Q: The target is the addiction module toxin RelE from Bacillales: MEKKFEVVFIEEAKKEYRKLDGSVKKLVNVALAKLEVRADELGEDLTSKHGINLIGCRKIKFRNAGIRIVYRIVGNKTEIAEIITIGKREDNEVYKIAAKRLNIPESQ

The starting nanobody, numbered sequentially along its chain, is: QVQLVESGGGLVQPGRSLRLSCAASGYSLDLSTTAWYRQAPGKQRELVASIGAFGGTAYADSVKGRFTISRDNGKNTVYLQMNSLKPEDTAVYYCNVPIENYWGQGTQVTVSS

Backbone model:
């Protein structure tokens, strides 16, 4: 498959990726390989909820592994899928972490 | 200190094969794109092949079907397998990490009778 996107990690997300156990990492690798081809067709768009504004970001859910990945597409000619967080789905912590890493202030 | 060191170039007859290596030190290739470029005398540097962090590849039309890029993360090394070499493949081949703008010093490939 022809690569169209550069998948890159911010440093904190690299650490999260390297900590994934082998079975979860295999699932993540399949999804990230798909982002290399069509990041703009994948993932769910995020919105502004509960004081956390992540408009412009997308998420990928791994239902059985219980994790989510937050990424965004940046650049215009060199298409980049930038991985922001990899974390557990079962609380809002992954979204708070993503907003903090992107320097997005919390609203009231 | 980041270094990219290319090797495996040489003089070969048309139709033969070479395998180039790009060994990295001070930088891990496993989570970024690595590319091979080439430059013949008097010509602009051109992209030959690239490999993404998760295995996606891209090739120049002139090398599709003949060249294969691969990566061995355990050795922190990217390869370019060059089959069915032609005189027009003669160039200095450079390894590059585009996001960081790291370049190796290049390895000469000469395809001649």
């Amino acid at each position: 498959m022809e690569k169209k996107f550069e998948v890159v990690f911010i440093e904190e997300a690299k650490k999260e990726y390297r900590k994934l156990d082998g079975s979860v990492k295999k699932l993540v690798n399949v999804a990230l390989a798909k982002l290399e081809v069509r990041a703009d067709e994948l993932g769910e768009d995020l919105t502004s909820k509960h004081g956390i504004n992540l408009i412009g970001c997308r998420k990928i859910k791994f239902r059985n592994a219980g994790i989510r990945i937050v990424y965004r597409i940046v650049g215009n000619k060199t298409e980049i899928a930038e991985i922001i967080t990899i974390g557990k789905r079962e609380d809002n912590e992954v979204y708070k972490i993503a907003a903090k890493r992107l320097n997005i202030p919390e609203s009231q | 200190q980041v270094q990219l060191v290319e090797s495996g170039g040489g003089l070969v007859q048309p139709g033969r094969s070479l395998r180039l290596s790009c060994a990295a030190s001070g930088y891990s290739l496993d989570l970024s794109t690595t590319a091979w470029y080439r430059q013949a005398p008097g010509k602009q540097r051109e992209l030959v092949a690239s490999i993404g962090a998760f295995g996606g590849t891209a090739y120049a039309d002139s090398v599709k079907g003949r060249f294969t890029i691969s990566r061995d993360n355990g050795k922190n090394t990217v390869y370019l397998q060059m089959n069915s070499l032609k005189p027009e493949d003669t160039a200095v081949y450079y390894c590059n990490v585009p996001i960081e703008n790291y370049w190796g010093q290049g390895t000469q490939v000469t395809v001649s009778s």

A: All structures and outcomes here are computed predictions, untested by experiment.

Q: Binder Thr33 touches and hydrogen-bonds to target Glu6, while binder Phe54 nestles among target Val7, Phe9, Tyr17, Asn29, Leu32, Ala33 and Glu36. Is it true that p.Thr33Gly + p.Phe54Gln would leave binding unaffected?

A: No, predicted binding drops, and no reliable pose emerges. Losing the aromatic ring from a largely hydrophobic pocket is a plausible cause, though Thr33 loses its side chain too.

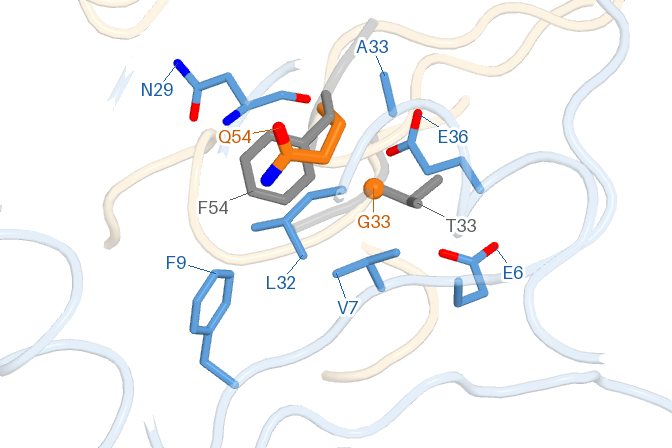
Mutations p.Thr33Gly + p.Phe54Gln are overlaid on the parent's pose, with old side chains gray, new ones orange and target residues, including Glu6, Phe9 and Leu32, blue. The close-ups each come from a single predicted structure, whose polar contacts are dashed; the text follows the consensus of the predictions, so the two can differ.

Q: The backbones of binder Ala53 and Gly56 hydrogen-bond to target Glu36. What is the expected affinity change for p.Ala53Ile + p.Gly56Tyr?

A: A predicted decrease, with the binder's placement uncertain. Bulkier side chains may crowd the CDR2 turn around Glu36.

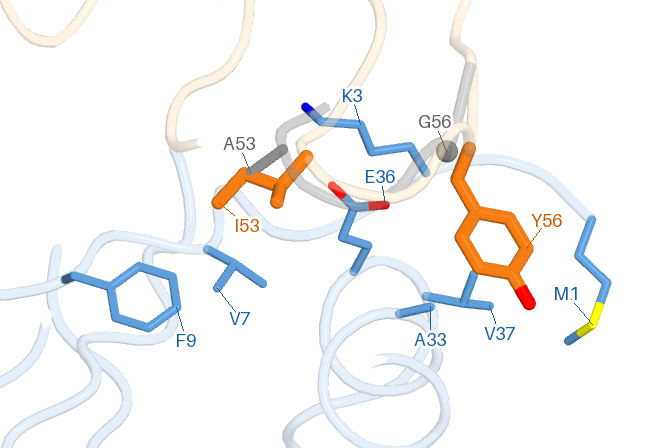
Mutations p.Ala53Ile + p.Gly56Tyr appear with target Lys3, Glu36 and Val37.

Q: Binder Asp30 forms a salt bridge with target Arg18, and binder Leu31 lies against target Phe9, Lys14, Tyr17 and Arg18. Is p.Asp30Asn + p.Leu31Thr expected to keep, gain or lose binding?

A: It is expected to keep about the same binding, so the parent stays. Neither new residue holds a contact, and the binder shifts, losing its Thr33 packing and Thr57 backbone bond. New contacts may compensate: binder Thr33 and Tyr59 make backbone hydrogen bonds with target Glu6 and Glu2 respectively, and binder Ile99 meets Glu6.

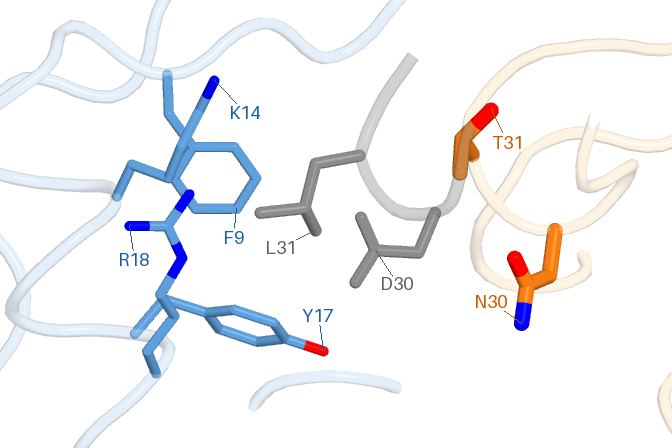
Mutations p.Asp30Asn + p.Leu31Thr appear with target Phe9, Lys14, Tyr17 and Arg18.

Q: Binder Ser50 only grazes target Lys3, while binder Phe54 fills its pocket. Tell me plainly whether p.Ser50Tyr + p.Phe54His helps or harms binding.

A: It harms predicted binding and leaves no dependable pose. The smaller, more polar histidine may suit the pocket poorly, but the tyrosine could also contribute.

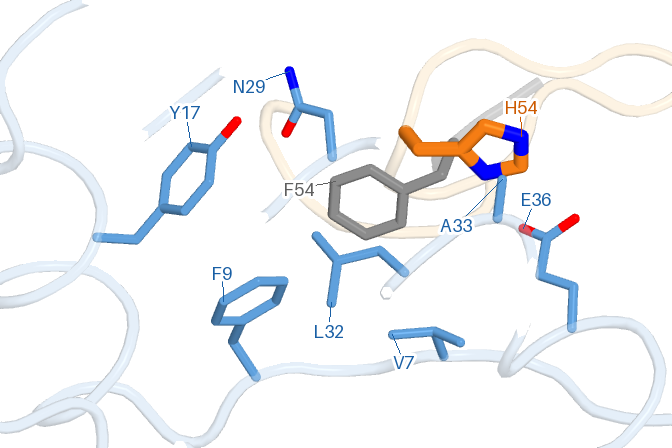
Mutation p.Phe54His is shown with target Val7, Phe9, Tyr17 and Leu32.

Q: I'm thinking about p.Leu31Trp + p.Gly56Trp, replacing the leucine beside target Tyr17 and the glycine bonded to target Glu36. Worth it?

A: Probably not; binding is predicted to fall. The docking is uncertain, perhaps because one or both sites lack room for tryptophan.

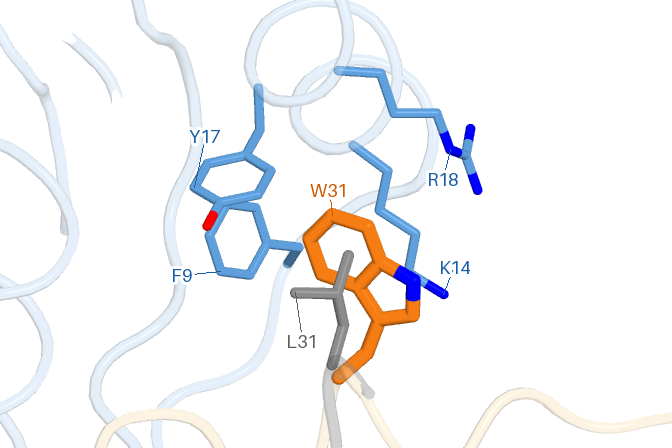
Mutation p.Leu31Trp is shown with target Phe9, Lys14, Tyr17 and Arg18.

Q: Binder Gly56 bonds to target Glu36, and binder Thr57 pairs backbone to backbone with target Lys3. Would p.Gly56Lys + p.Thr57Asn leave binding unaffected?

A: No, modelled binding drops, without a trustworthy pose. Lysine could attract Glu36, but it also brings bulk and positive charge near Lys3, and asparagine may unsettle the backbone pairing.

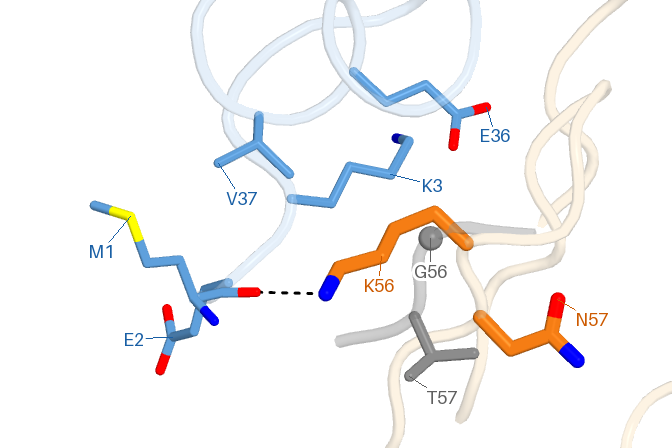
Mutations p.Gly56Lys + p.Thr57Asn appear with target Glu2, Lys3 and Glu36.

Q: Binder Gly56 offers only its backbone to target Glu36, and binder Ala58 has no lasting contact. What affinity change is expected for p.Gly56Ala + p.Ala58Lys?

A: A predicted increase, making this the parent. Ala56 keeps the backbone bond and now rests against target Lys3 and Glu36, while Lys58 lies along target Glu2. Binder Thr33 also gains packing and a hydrogen bond with Lys3. A methyl group may fill a small gap, and lysine suits an acidic neighbour, but neither mutation can be credited alone.

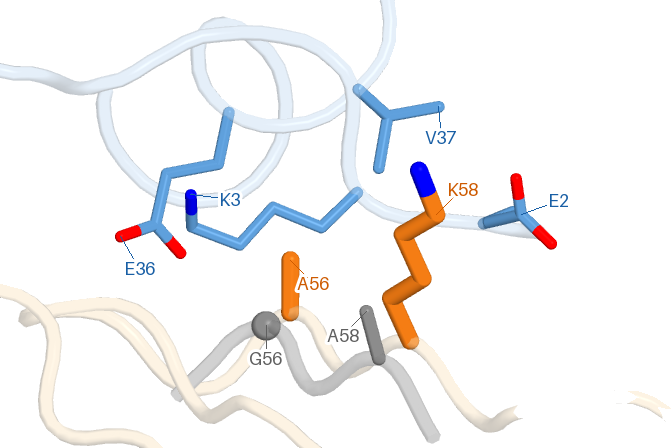
Mutations p.Gly56Ala + p.Ala58Lys appear with target Glu2, Lys3 and Glu36.

Q: Binder Ala53 and Thr57 make backbone bonds to target Glu36 and Lys3 respectively. Should p.Ala53Asn + p.Thr57Tyr keep, gain or lose binding?

A: It is predicted to lose a great deal, with no convincing pose. The larger side chains may distort the loop that presents both bonds.

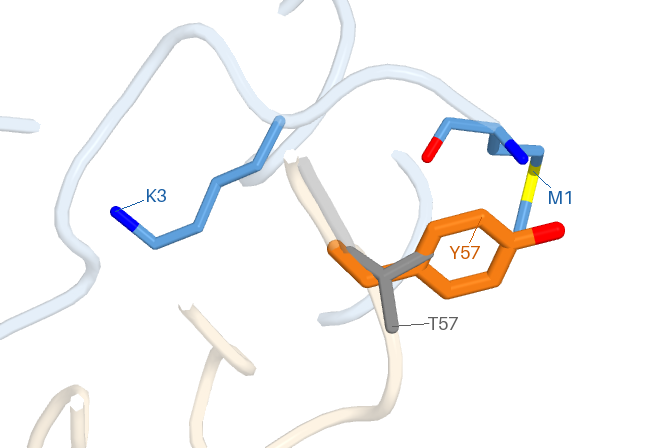
Mutation p.Thr57Tyr is shown with target Met1 and Lys3.

Q: Binder Ser28 has no regular partner, while binder Ala56 touches target Lys3 and Glu36. Does p.Ser28Leu + p.Ala56Gly help or harm?

A: It harms predicted binding severely, and the binder has no clear placement. Losing the methyl's packing may matter, but the starting design docks with glycine there, so the leucine may share the blame.

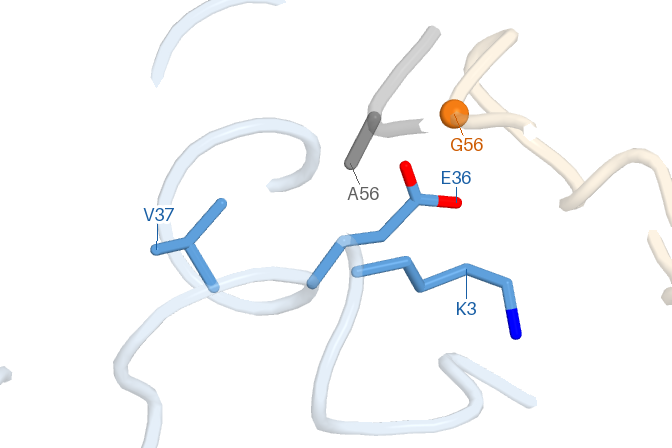
Mutation p.Ala56Gly is shown with target Lys3, Glu36 and Val37.

Q: How about p.Ser28Ala + p.Ile99Ser? Binder Ser28 is still unengaged, and Ile99 in CDR3 just brushes target Ile80. Worth it?

A: Probably, yes. A gain in binding is predicted, and this becomes the parent. Ala28 lightly touches target Arg18 and Ser99 sits against target Val8, although binder Thr33 loses its hydrogen bonds to target Lys3 and Glu6. These contacts do not clearly explain the gain.

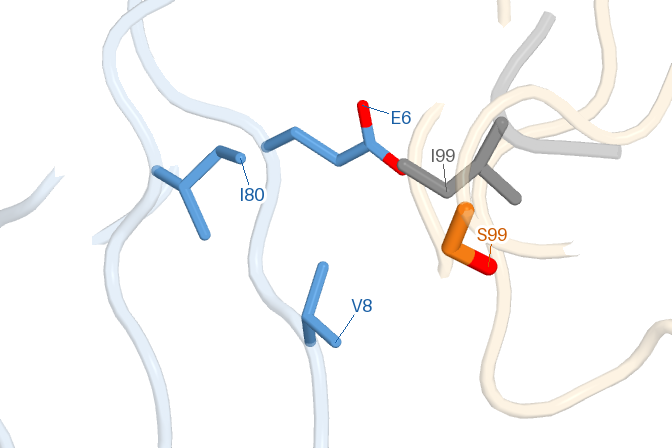
Mutation p.Ile99Ser is shown with target Glu6, Val8 and Ile80.

Q: Binder Phe54 occupies the pocket and, like Gly55, bonds through its backbone to target Glu36. Is it true that p.Phe54Met + p.Gly55Asp leaves binding unaffected?

A: No, predicted binding drops sharply. Met54 reaches only target Val7, Leu32 and Glu36, and Asp55 holds no contact. The binder shifts: its Tyr27 and Ser32 hydrogen-bond to target Lys14, and its Thr33 trades packing for a hydrogen bond with target Glu6. Binder Ala53 loses Glu36, and Ala56 loses target Lys3. Methionine probably fills the pocket less well, and aspartate may repel Glu36.

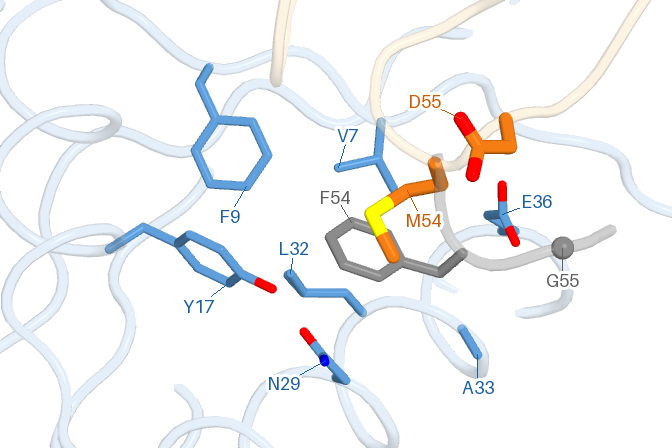
Mutations p.Phe54Met + p.Gly55Asp appear with target Val7, Phe9, Leu32 and Glu36.

Q: Binder Ile51 skims target Lys3, while binder Phe54 touches the target's Phe9 and Tyr17 rings. What is the expected affinity change for p.Ile51Asp + p.Phe54Lys?

A: A large predicted decrease, with no credible pose. Burying a charge in the pocket is probably costly, and aspartate at the usually inward-facing position 51 may destabilize CDR2.

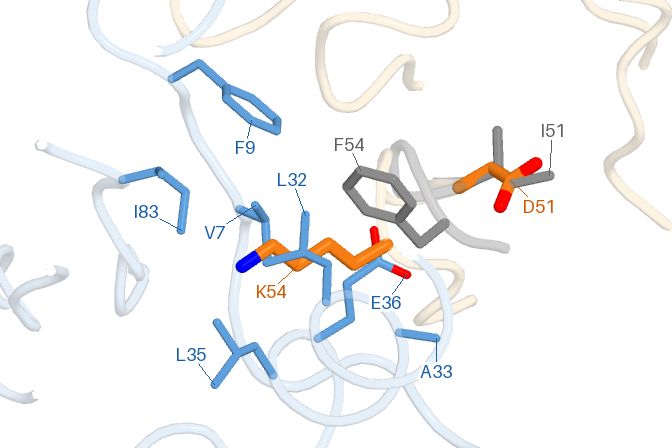
Mutations p.Ile51Asp + p.Phe54Lys are overlaid on the parent's pose with target Val7, Phe9, Leu32 and Glu36.

Q: Binder Asp30 pairs with target Arg18, and binder Ile51 scarcely reaches target Lys3. Is p.Asp30Ala + p.Ile51Phe likely to keep, gain or lose binding?

A: A loss is predicted. Neither replacement keeps a contact, and binder Leu31 comes away from target Phe9, Lys14 and Arg18, though binder Thr33 regains its bond to target Glu6. The salt bridge may help seat Leu31, but an earlier trial gives up both without a clear cost, so phenylalanine may contribute.

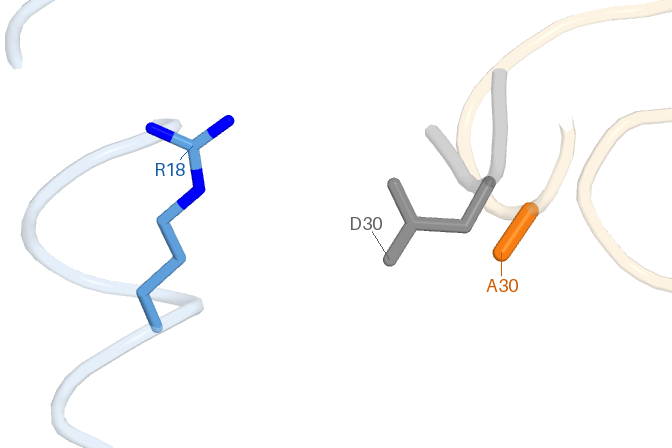
Mutation p.Asp30Ala is shown with target Arg18.

Q: Binder Ala56 sits against target Lys3 and Glu36, and binder Thr57 bonds to the Lys3 backbone. Plainly, does p.Ala56Asp + p.Thr57Gln help or harm?

A: It greatly harms computed binding, leaving the pose unresolved. Aspartate beside Glu36 probably causes repulsion, though glutamine's share is unknown.

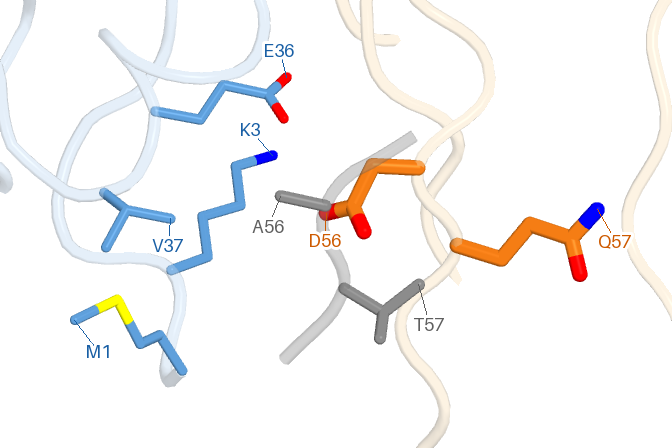
Mutations p.Ala56Asp + p.Thr57Gln appear with target Met1, Lys3 and Glu36.

Q: Consider p.Ala56Gly + p.Thr57Ile, at those same contacts with target Lys3 and Glu36. Worth it?

A: Probably not; binding is predicted to fall. Gly56 retains the backbone bond to Glu36 but loses the packing, and Ile57 no longer pairs with Lys3. Either loss could account for it.

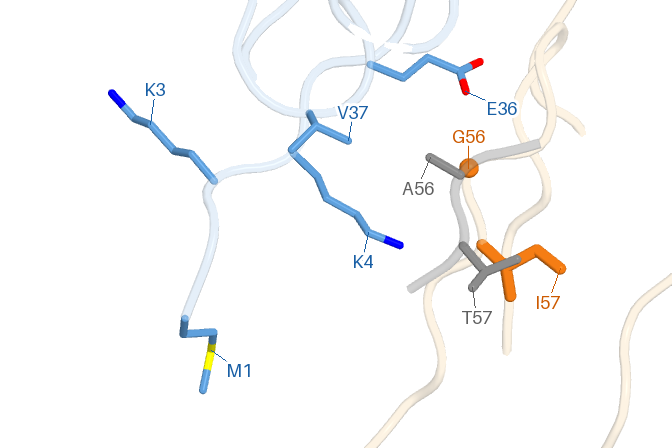
Mutations p.Ala56Gly + p.Thr57Ile appear with target Lys3, Lys4 and Glu36.

Q: Binder Thr33 leans on target Glu6, and binder Thr34 makes no consistent contact. Would p.Thr33Asp + p.Thr34Val leave binding unaffected?

A: No, predicted binding rises, and this becomes the parent. Asp33 forms a salt bridge with target Lys3 and still touches Glu6. That attraction may outweigh the like charges of nearby target Glu6 and Glu36. Val34 does not engage the target but could support the loop, so the credit cannot be divided.

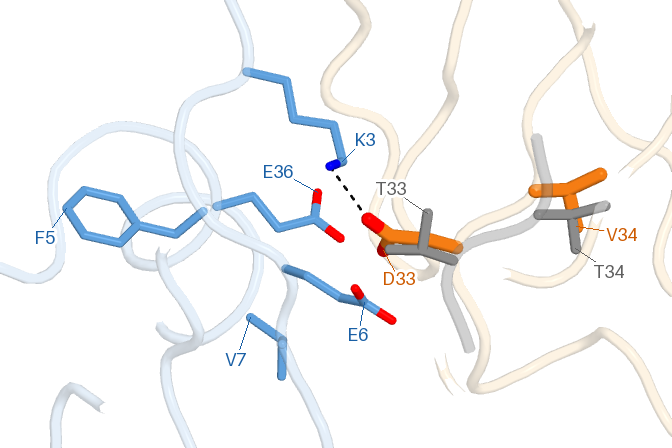
Mutations p.Thr33Asp + p.Thr34Val appear with target Lys3, Glu6 and Glu36.

Q: Which design is best overall?

A: The one carrying p.Ser28Ala + p.Thr33Asp + p.Thr34Val + p.Gly56Ala + p.Ala58Lys + p.Ile99Ser. It is predicted to bind far better than the start, with a confidently modelled interface.

Its sequence is: QVQLVESGGGLVQPGRSLRLSCAASGYALDLSDVAWYRQAPGKQRELVASIGAFGATKYADSVKGRFTISRDNGKNTVYLQMNSLKPEDTAVYYCNVPSENYWGQGTQVTVSS

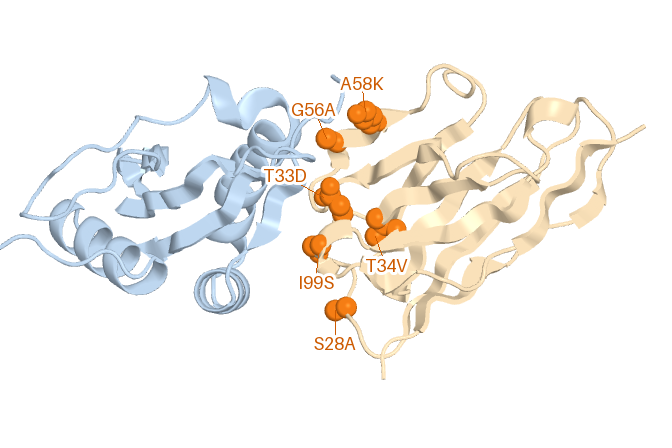
The whole final complex shows the target in pale blue and the binder in pale orange, with side chains that differ from the start as orange spheres.

Q: What does this target want from a binder?

A: The predictions favor binder Phe54 in the pocket around target Val7, Phe9, Tyr17 and Leu32. It is flanked by small residues, Ala53, Gly55 and Ala56, in a turn whose backbone grips target Glu36. They also favor binder Thr57 pairing with the backbone of target Lys3, and binder Leu31 against target Phe9, Lys14, Tyr17 and Arg18.

Around these, they favor complementary charges: binder Asp33 with target Lys3, binder Asp30 with target Arg18, and binder Lys58 beside target Glu2, which also forms a salt bridge with framework Lys64. The Asp30 and Leu31 contacts seem replaceable if the pose adjusts.

They disfavor polar, charged or flexible replacements for Phe54, bulky residues at binder positions 53 and 56, acids at 55 and 56, and the substitutions tried for Thr57. Because the mutations come in pairs, each single-position preference remains an inference.